# Mutating a nanobody against glutathione S-transferase GstB

The starting design was a 123-residue nanobody (VHH) modelled against the gammaproteobacterial glutathione S-transferase GstB, of which the sequence here may be a single domain. Numbering runs sequentially along each chain and follows no antibody scheme.

Target sequence: MKLYTIVGSPNSRKVLAVIDHIGLDVEVEYLDLAAGDTQQPGYMALNPNAMVPTLVDGDLTLWESNAIIQYIADKAGADELYPKDLAQRADIARWQCW

Starting nanobody: QVQLQESGGGLVQAGGSLRLSCTTSGLGSNGENMSWFRQAPGEEREFVGAIFIRLGKADYADSVKGRFTISRDNAKNTFYLQMNSLKTEDTAVYYCAALLRDPDNPYLQRRYWGQGTQVTVSS

Structure prediction before any mutation:
């Protein structure tokens, strides 16, 4: 699982905070927006909307920070990494509203 | 059911040309792009180029620009990689891939891969 982000993105910070809270092992790659990294054809083939943050999980690509947060929370629950804790899931929802 | 099958790989001398085909089924109207990747032994899979379906435009990695061309034939559900001026460093297994939108989630996309076809460029 790999997260593409840029330094100082508030939306990326939300995702990173949830990853850290859950304890998920995610490779993070920082792109350089000023150098045009999101406009390179390899990145455009990955995410045609040229957006950050973008999450890649195997063959899946997800963009938009709240969609990413929901995906990683649901994946952690589905993999039973964390017992079904209503308080923990409420904390994740609070992060999405942040 | 989405399926991709590459063909047209083989042995070719440096300076030569080869055309790869990717026959597709099950893409429907959800295709974002069709792309080619390659992987040499012991290396990570490397982006080669893509055709962006809505724009009808192709773009390429710097290492192949001017030598490789992507095109497609919608009537045959096939897209092509024309490789010219081949070099020994182009030797790899070539994979076609399709990126499809999820019909129910606008932020979710899935990439589908072919099985790969070997290209060997000899000096």
């Amino acid at each position: 699982m790999k997260l593409y982000t840029i330094v100082g993105s508030p939306n990326s910070r939300k995702v990173l905070a949830v990853i850290d809270h859950i304890g998920l092992d995610v490779e993070v790659e920082y792109l350089d927006l000023a150098a045009g990294d999101t406009q390179q054809p390899g990145y455009m083939a990955l995410n045609p909307n040229a957006m950050v943050p973008t999450l890649v999980d195997g063959d899946l690509t997800l963009w938009e920070s709240n969609a990413i947060i929901q995906y990683i929370a649901d994946k952690a629950g589905a993999d039973e990494l964390y017992p079904k804790d209503l308080a923990q899931r409420a904390d994740i929802a609070r992060w999405q509203c942040w | 059911q989405v399926q991709l099958q590459e063909s047209g790989g083989g042995l070719v001398q440096a300076g030569g040309s080869l055309r790869l085909s990717c026959t597709t089924s099950g893409l429907g109207s959800n295709g974002e792009n069709m792309s080619w990747f390659r992987q040499a032994p012991g290396e990570e899979r490397e982006f080669v180029g893509a055709i962006f379906i809505r724009l009808g435009k192709a773009d390429y990695a710097d290492s192949v620009k001017g030598r490789f061309t992507i095109s497609r034939d919608n009537a045959k559900n096939t897209f092509y990689l024309q490789m010219n001026s081949l070099k020994t460093e182009d030797t790899a297994v070539y994979y076609c891939a399709a990126l499809l939108r999820d019909p129910d989630n606008p932020y979710l996309q899935r990439r589908y891969w072919g099985q790969g076809t070997q290209v060997t460029v000899s000096s």

The nanobody's CDR3 lay along a target strand, with the backbones of Tyr107, Gln109 and Arg111 hydrogen-bonded to target Trp63, Thr61 and Asp59, respectively. Its Leu108 packed against target Leu60 and Leu62, and its framework Trp113 hydrogen-bonded to target Asp59. Nearby, binder Asn33, Phe47, Phe52 and Asp59 covered a target helix bearing Pro41, Gly42, Met44 and Ala45, while binder Glu32 and Leu99 met Pro48 in the following loop.

All structures were computed, and each mutation's effect was inferred from how a model rated the interface, with nothing measured. Each mutant was made from and compared with the parent, meaning the best design up to that point.

## Arg110Tyr

By the model, Arg110Tyr was less likely to bind than the starting design, which remained the parent. Arg110 in CDR3 had rested against target Asp59 and Leu60, but the tyrosine mutant could not be placed reliably. A rigid ring may fit this spot less readily than a flexible chain.

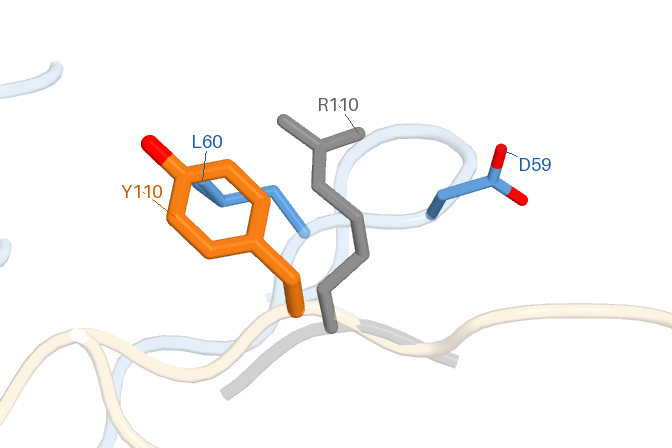
Arg110Tyr beside target Asp59 and Leu60, with the old side chain gray, the new one orange and target residues blue. Throughout, dashed lines are the polar contacts of just the one model drawn; the text counts only contacts that most of the models share.

## Gly31Phe

Gly31Phe made binding far more likely in the model and became the parent. Neither glycine nor phenylalanine at this CDR1 position held a steady contact with the target, although binder Phe52 now reached target Pro41. Replacing a flexible glycine may have settled the loop, but the contacts did not explain so large a gain.

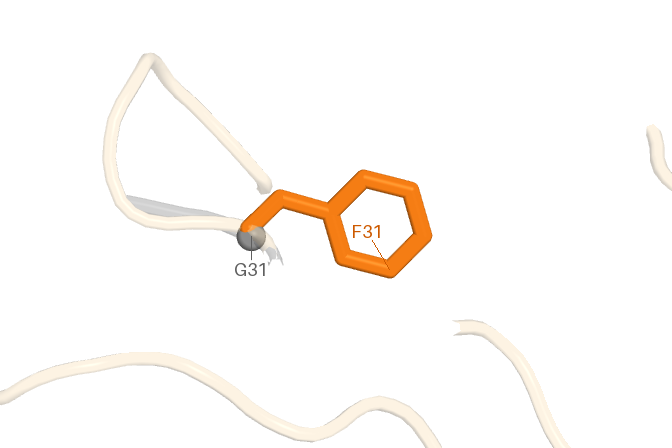
Gly31Phe, with no target residue close enough to be drawn.

## Asn33Pro

The model rated Asn33Pro less likely to bind, and it was dropped. Asn33 in CDR1 had packed against target Ala45 and hydrogen-bonded to its backbone. Proline kept only the packing, and binder Phe52 lost target Pro41. Proline's ring restricts the backbone and may have distorted the loop.

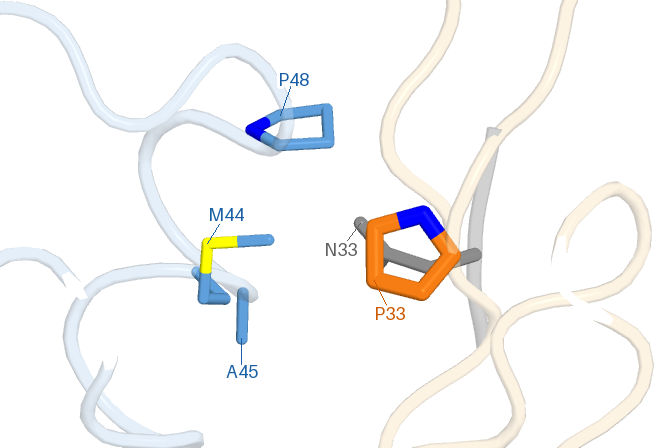
Asn33Pro with target Met44, Ala45 and Pro48.

## Arg111Lys

Arg111Lys left the predicted likelihood of binding about the same, so the parent stayed. Lysine preserved this CDR3 position's backbone pairing with target Asp59 but lacked arginine's hydrogen bond to the backbone of target Ala45. Binder Asn33 also stopped packing against Ala45. The lost hydrogen bond appeared dispensable, at least with the positive charge retained.

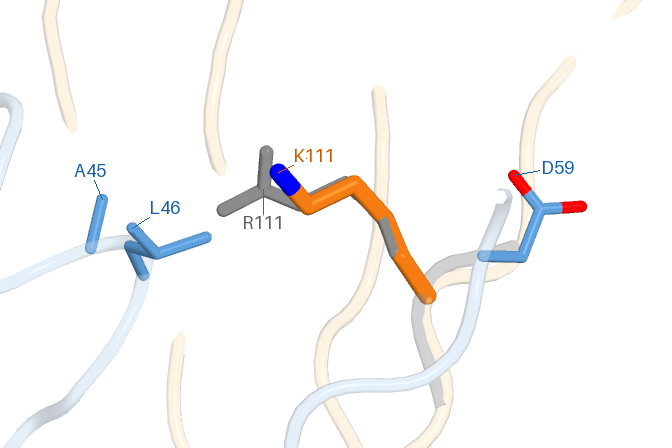
Arg111Lys with target Ala45, Leu46 and Asp59.

## Asp59Trp

With Asp59Trp in CDR2, the nanobody was far less likely to bind, according to the model, and the mutation was discarded. The binder's small aspartate had sat against target Pro41, whereas the mutant had no dependable pose. Tryptophan can stack well on proline, but here there may have been no room for it.

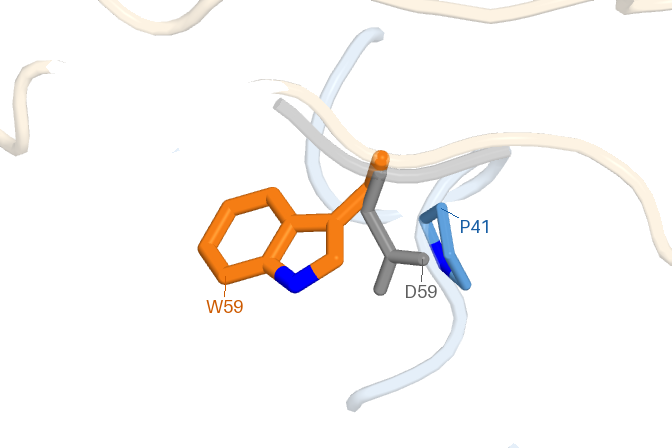
Binder Asp59Trp with target Pro41.

## Leu55Tyr

Leu55Tyr was predicted to be about as likely to bind as the parent and was not kept. Leu55 in CDR2 had only grazed target Met44. Tyrosine packed against it and hydrogen-bonded to the backbone of target Pro48. Binder Arg54 gained a hydrogen bond to target Asn49, while binder Asn33 lost its packing on Ala45. The added contacts brought no net benefit, perhaps because they lay at the rim.

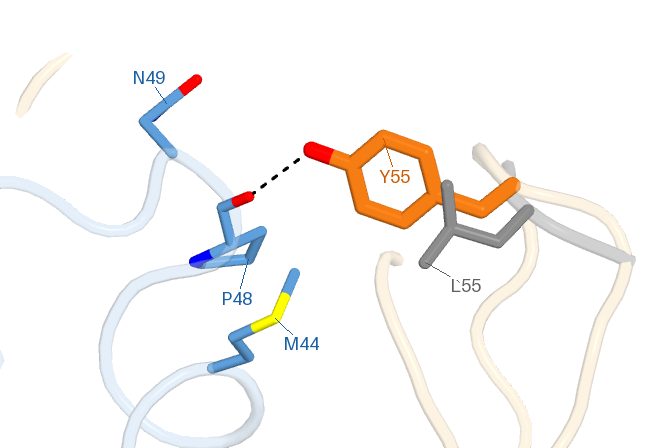
Leu55Tyr with target Met44, Pro48 and Asn49.

## Ser35Leu

The modelled chance of binding fell sharply with Ser35Leu, which was set aside. Ser35, at the end of CDR1, had lightly touched target Ala45, and the leucine mutant found no convincing position on the target. The larger side chain may have crowded the target helix or neighbouring binder residues.

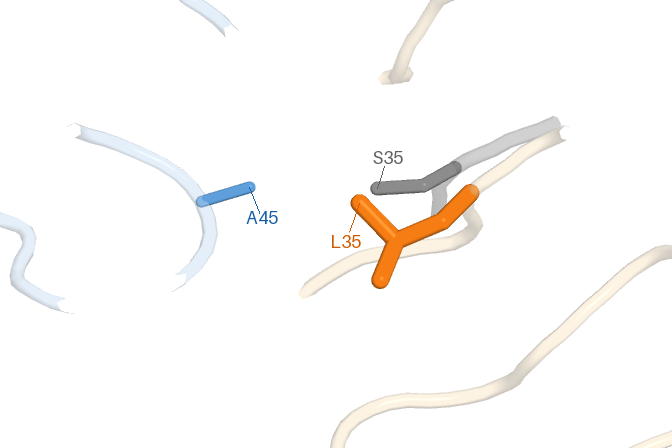
Ser35Leu with target Ala45.

## Phe52Ile

Phe52Ile was much less likely to bind in the model, and the parent stood. The CDR2 phenylalanine had spanned target Pro41, Met44 and Ala45, but with isoleucine the pose became uncertain. Both residues are hydrophobic, so the ring's reach and flat face probably mattered.

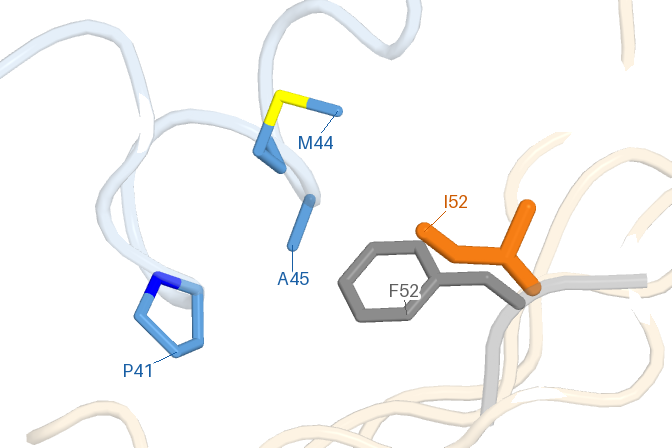
Phe52Ile with target Pro41, Met44 and Ala45.

## Arg110Leu

The model found Arg110Leu neither clearly more nor less likely to bind, and arginine was retained. In this parent Arg110 packed only against target Leu60, and leucine did the same. An aliphatic surface seemed sufficient, with no evident need for a positive charge despite the nearby target Asp59.

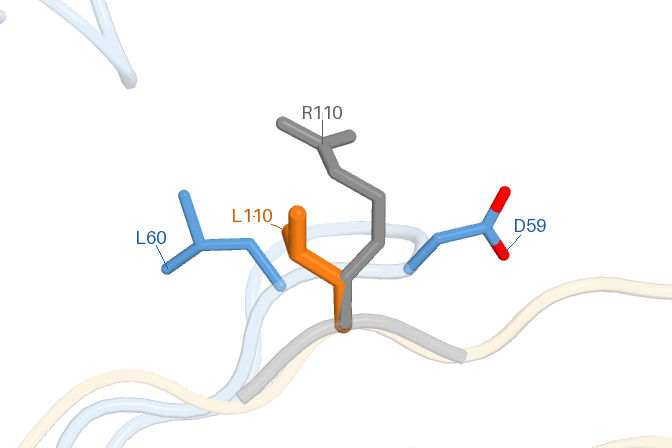
Arg110Leu with target Asp59 and Leu60, the old binder laid onto the new pose.

## Leu55Trp

Leu55Trp made little difference to the predicted chance of binding and was not carried forward. Like leucine, tryptophan only brushed target Met44, and it also grazed Pro48. The hydrogen bond from binder Arg54 to target Asn49 appeared again. This position seemed to accept large rings without profiting from them.

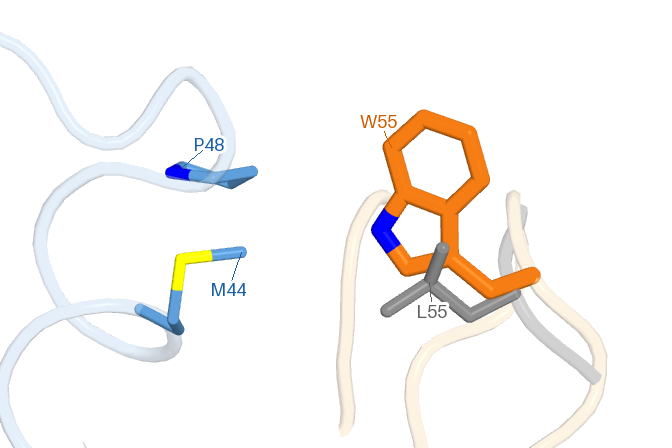
Leu55Trp with target Met44 and Pro48.

## Arg110Tyr with Phe31 present

Made on the Gly31Phe parent, Arg110Tyr was far less likely to bind by the model and was again rejected. Arginine's packing against target Leu60 gave way to an unreliable pose. Since leucine had been tolerated, the ring's bulk or shape was a likelier cause than the loss of charge.

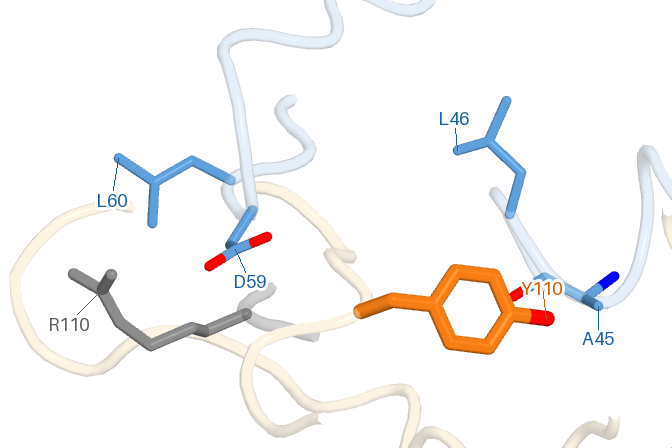
Arg110Tyr laid onto the parent's pose, with target Ala45, Leu46, Asp59 and Leu60.

## Asn33Gln

Asn33Gln greatly lowered the predicted likelihood of binding, leaving the parent in place. Asparagine had both packed against and hydrogen-bonded to target Ala45, but the glutamine mutant could not be docked with confidence. Glutamine offers the same amide on a chain one carbon longer, which suggested that space beside the helix was tight.

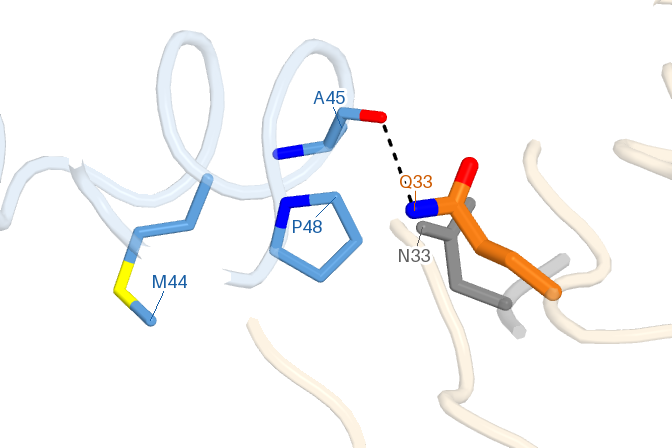
Asn33Gln with target Met44, Ala45 and Pro48.

## Asn33Val

Asn33Val was more likely to bind, by the model, and joined Gly31Phe in the new parent. Valine gave up the hydrogen bond to target Ala45 but packed against both Ala45 and Pro48. That bond was therefore not essential. A compact nonpolar side chain seemed to suit these nonpolar neighbours, without glutamine's length or proline's backbone constraint.

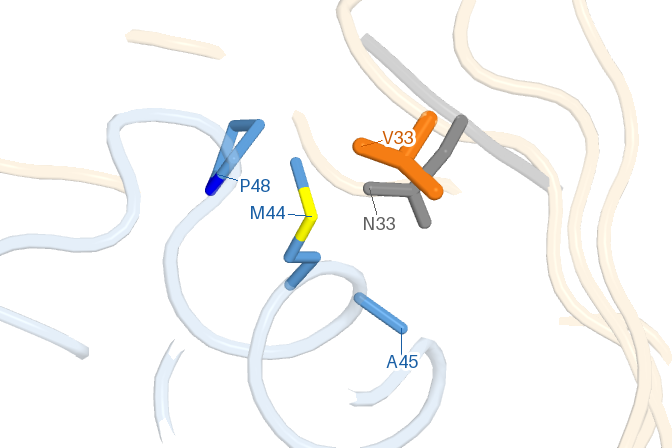
Asn33Val with target Met44, Ala45 and Pro48.

## Leu108Pro

The model judged Leu108Pro far less likely to bind, so leucine stayed. It had packed against target Leu60 and Leu62, whereas proline left no trustworthy pose. Proline is shorter and fits poorly in most strands, so it may have both removed hydrophobic packing and disturbed the backbone pairing of CDR3 on either side.

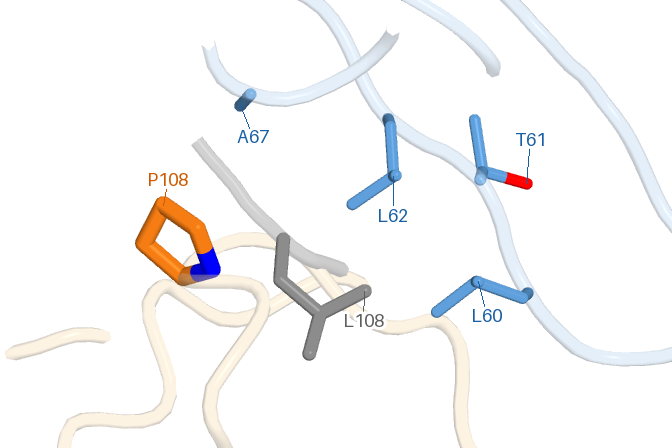
Leu108Pro with target Leu60, Thr61, Leu62 and Ala67.

## Asp59Glu

Binding was predicted to be less likely with Asp59Glu, which was not adopted. The binder's glutamate still packed against target Pro41, but binder Gln109 lost a side-chain hydrogen bond that it made to target Thr61 in the parent. With charge unchanged, the extra length may have shifted the fit, consistent with the larger penalty for tryptophan.

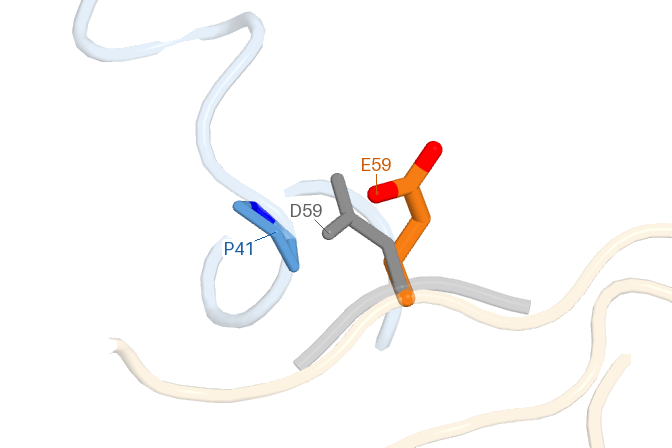
Binder Asp59Glu with target Pro41.

## Leu99Ile

Leu99Ile reduced the modelled likelihood of binding, and the parent was kept. Leu99 in CDR3 had packed against target Pro48, but isoleucine met Leu46 instead. Binder Gln109 moved against Pro48 and lost its side-chain hydrogen bond to Thr61. Branching closer to the backbone apparently redirected the packing unfavorably.

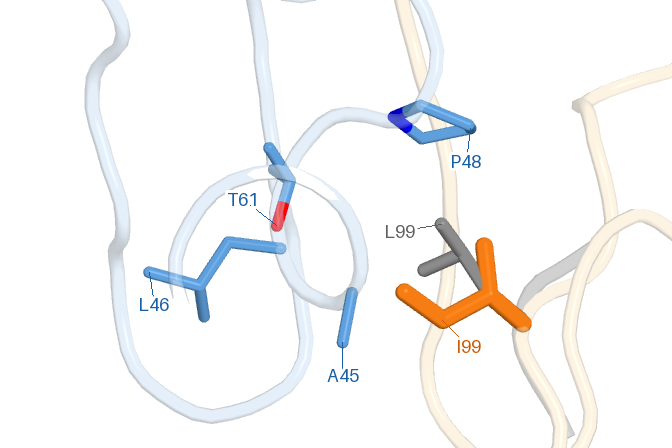
Leu99Ile with target Ala45, Leu46, Pro48 and Thr61.

## Phe52Leu

In the model, Phe52Leu was far less likely to bind and was discarded. Where phenylalanine had covered target Pro41, Met44 and Ala45, leucine merely grazed Met44 and Pro48. The side-chain hydrogen bond from binder Gln109 to target Thr61 also disappeared. Together with isoleucine, this suggested that smaller aliphatic residues could not replace the ring.

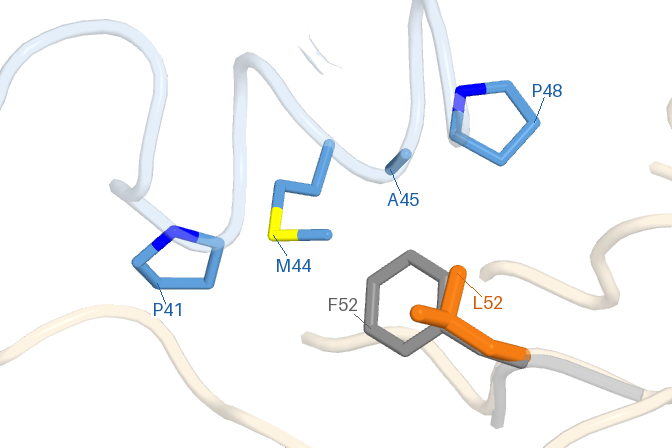
Phe52Leu with target Pro41, Met44, Ala45 and Pro48.

## Gln109Phe

Gln109Phe raised the predicted likelihood of binding and was carried forward. Phenylalanine kept this CDR3 position's backbone pairing with target Thr61 and traded glutamine's side-chain hydrogen bond for packing against target Asn47, Pro48, Thr61 and Trp63. The ring apparently filled a space between the target's loop and strand. The result also suggested that losing this hydrogen bond did not alone explain the earlier declines.

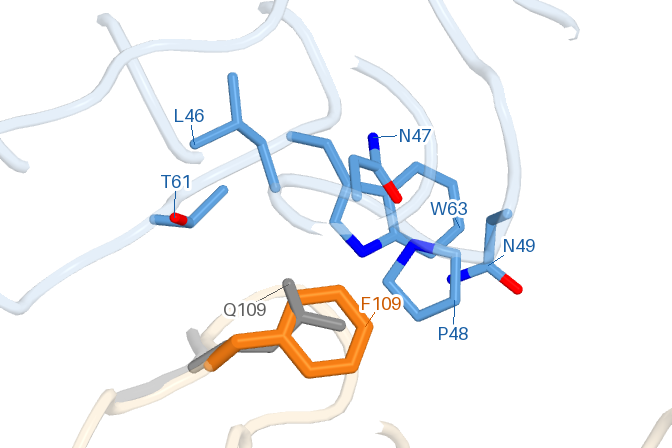
Gln109Phe with target Leu46, Asn47, Pro48, Asn49, Thr61 and Trp63.

## What the target wants from a binder

The best design was Gly31Phe/Asn33Val/Gln109Phe. By the model it was far more likely to bind than the starting nanobody, although its interface was predicted with only moderate confidence.

Final nanobody: QVQLQESGGGLVQAGGSLRLSCTTSGLGSNFEVMSWFRQAPGEEREFVGAIFIRLGKADYADSVKGRFTISRDNAKNTFYLQMNSLKTEDTAVYYCAALLRDPDNPYLFRRYWGQGTQVTVSS

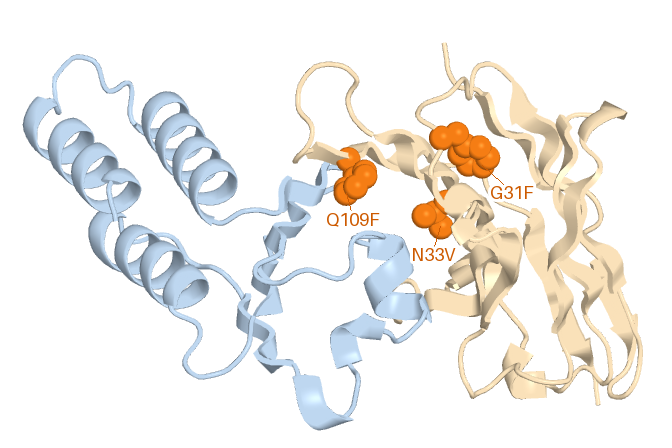
The final complex, with the target pale blue, the binder pale orange and the side chains that differ from the start as orange spheres.

The predictions favored a CDR3 whose backbone paired with the target at Trp63, Thr61 and Asp59, with leucine at binder position 108 against target Leu60 and Leu62, and phenylalanine at 109 between loop and strand. Over the target's helix and loop, they favored an aromatic ring at binder position 52, a compact valine at 33, leucine at 99 and short side chains at 35 and 59. Phenylalanine at 31 helped greatly without steady target contact. Binder Phe47, Tyr107 and Trp113 also carried the interface but were never varied.

The model tolerated large rings at binder position 55, leucine at 110 and lysine at 111, without rewarding them. It disfavored proline at 33 or 108, glutamine at 33, larger residues at 35 or 59, smaller aliphatic residues at 52, isoleucine at 99 and tyrosine at 110. Overall, the predictions favored preserving the backbone pairing and adding closely fitted nonpolar packing around target Ala45 and Pro48, even at the cost of a side-chain hydrogen bond.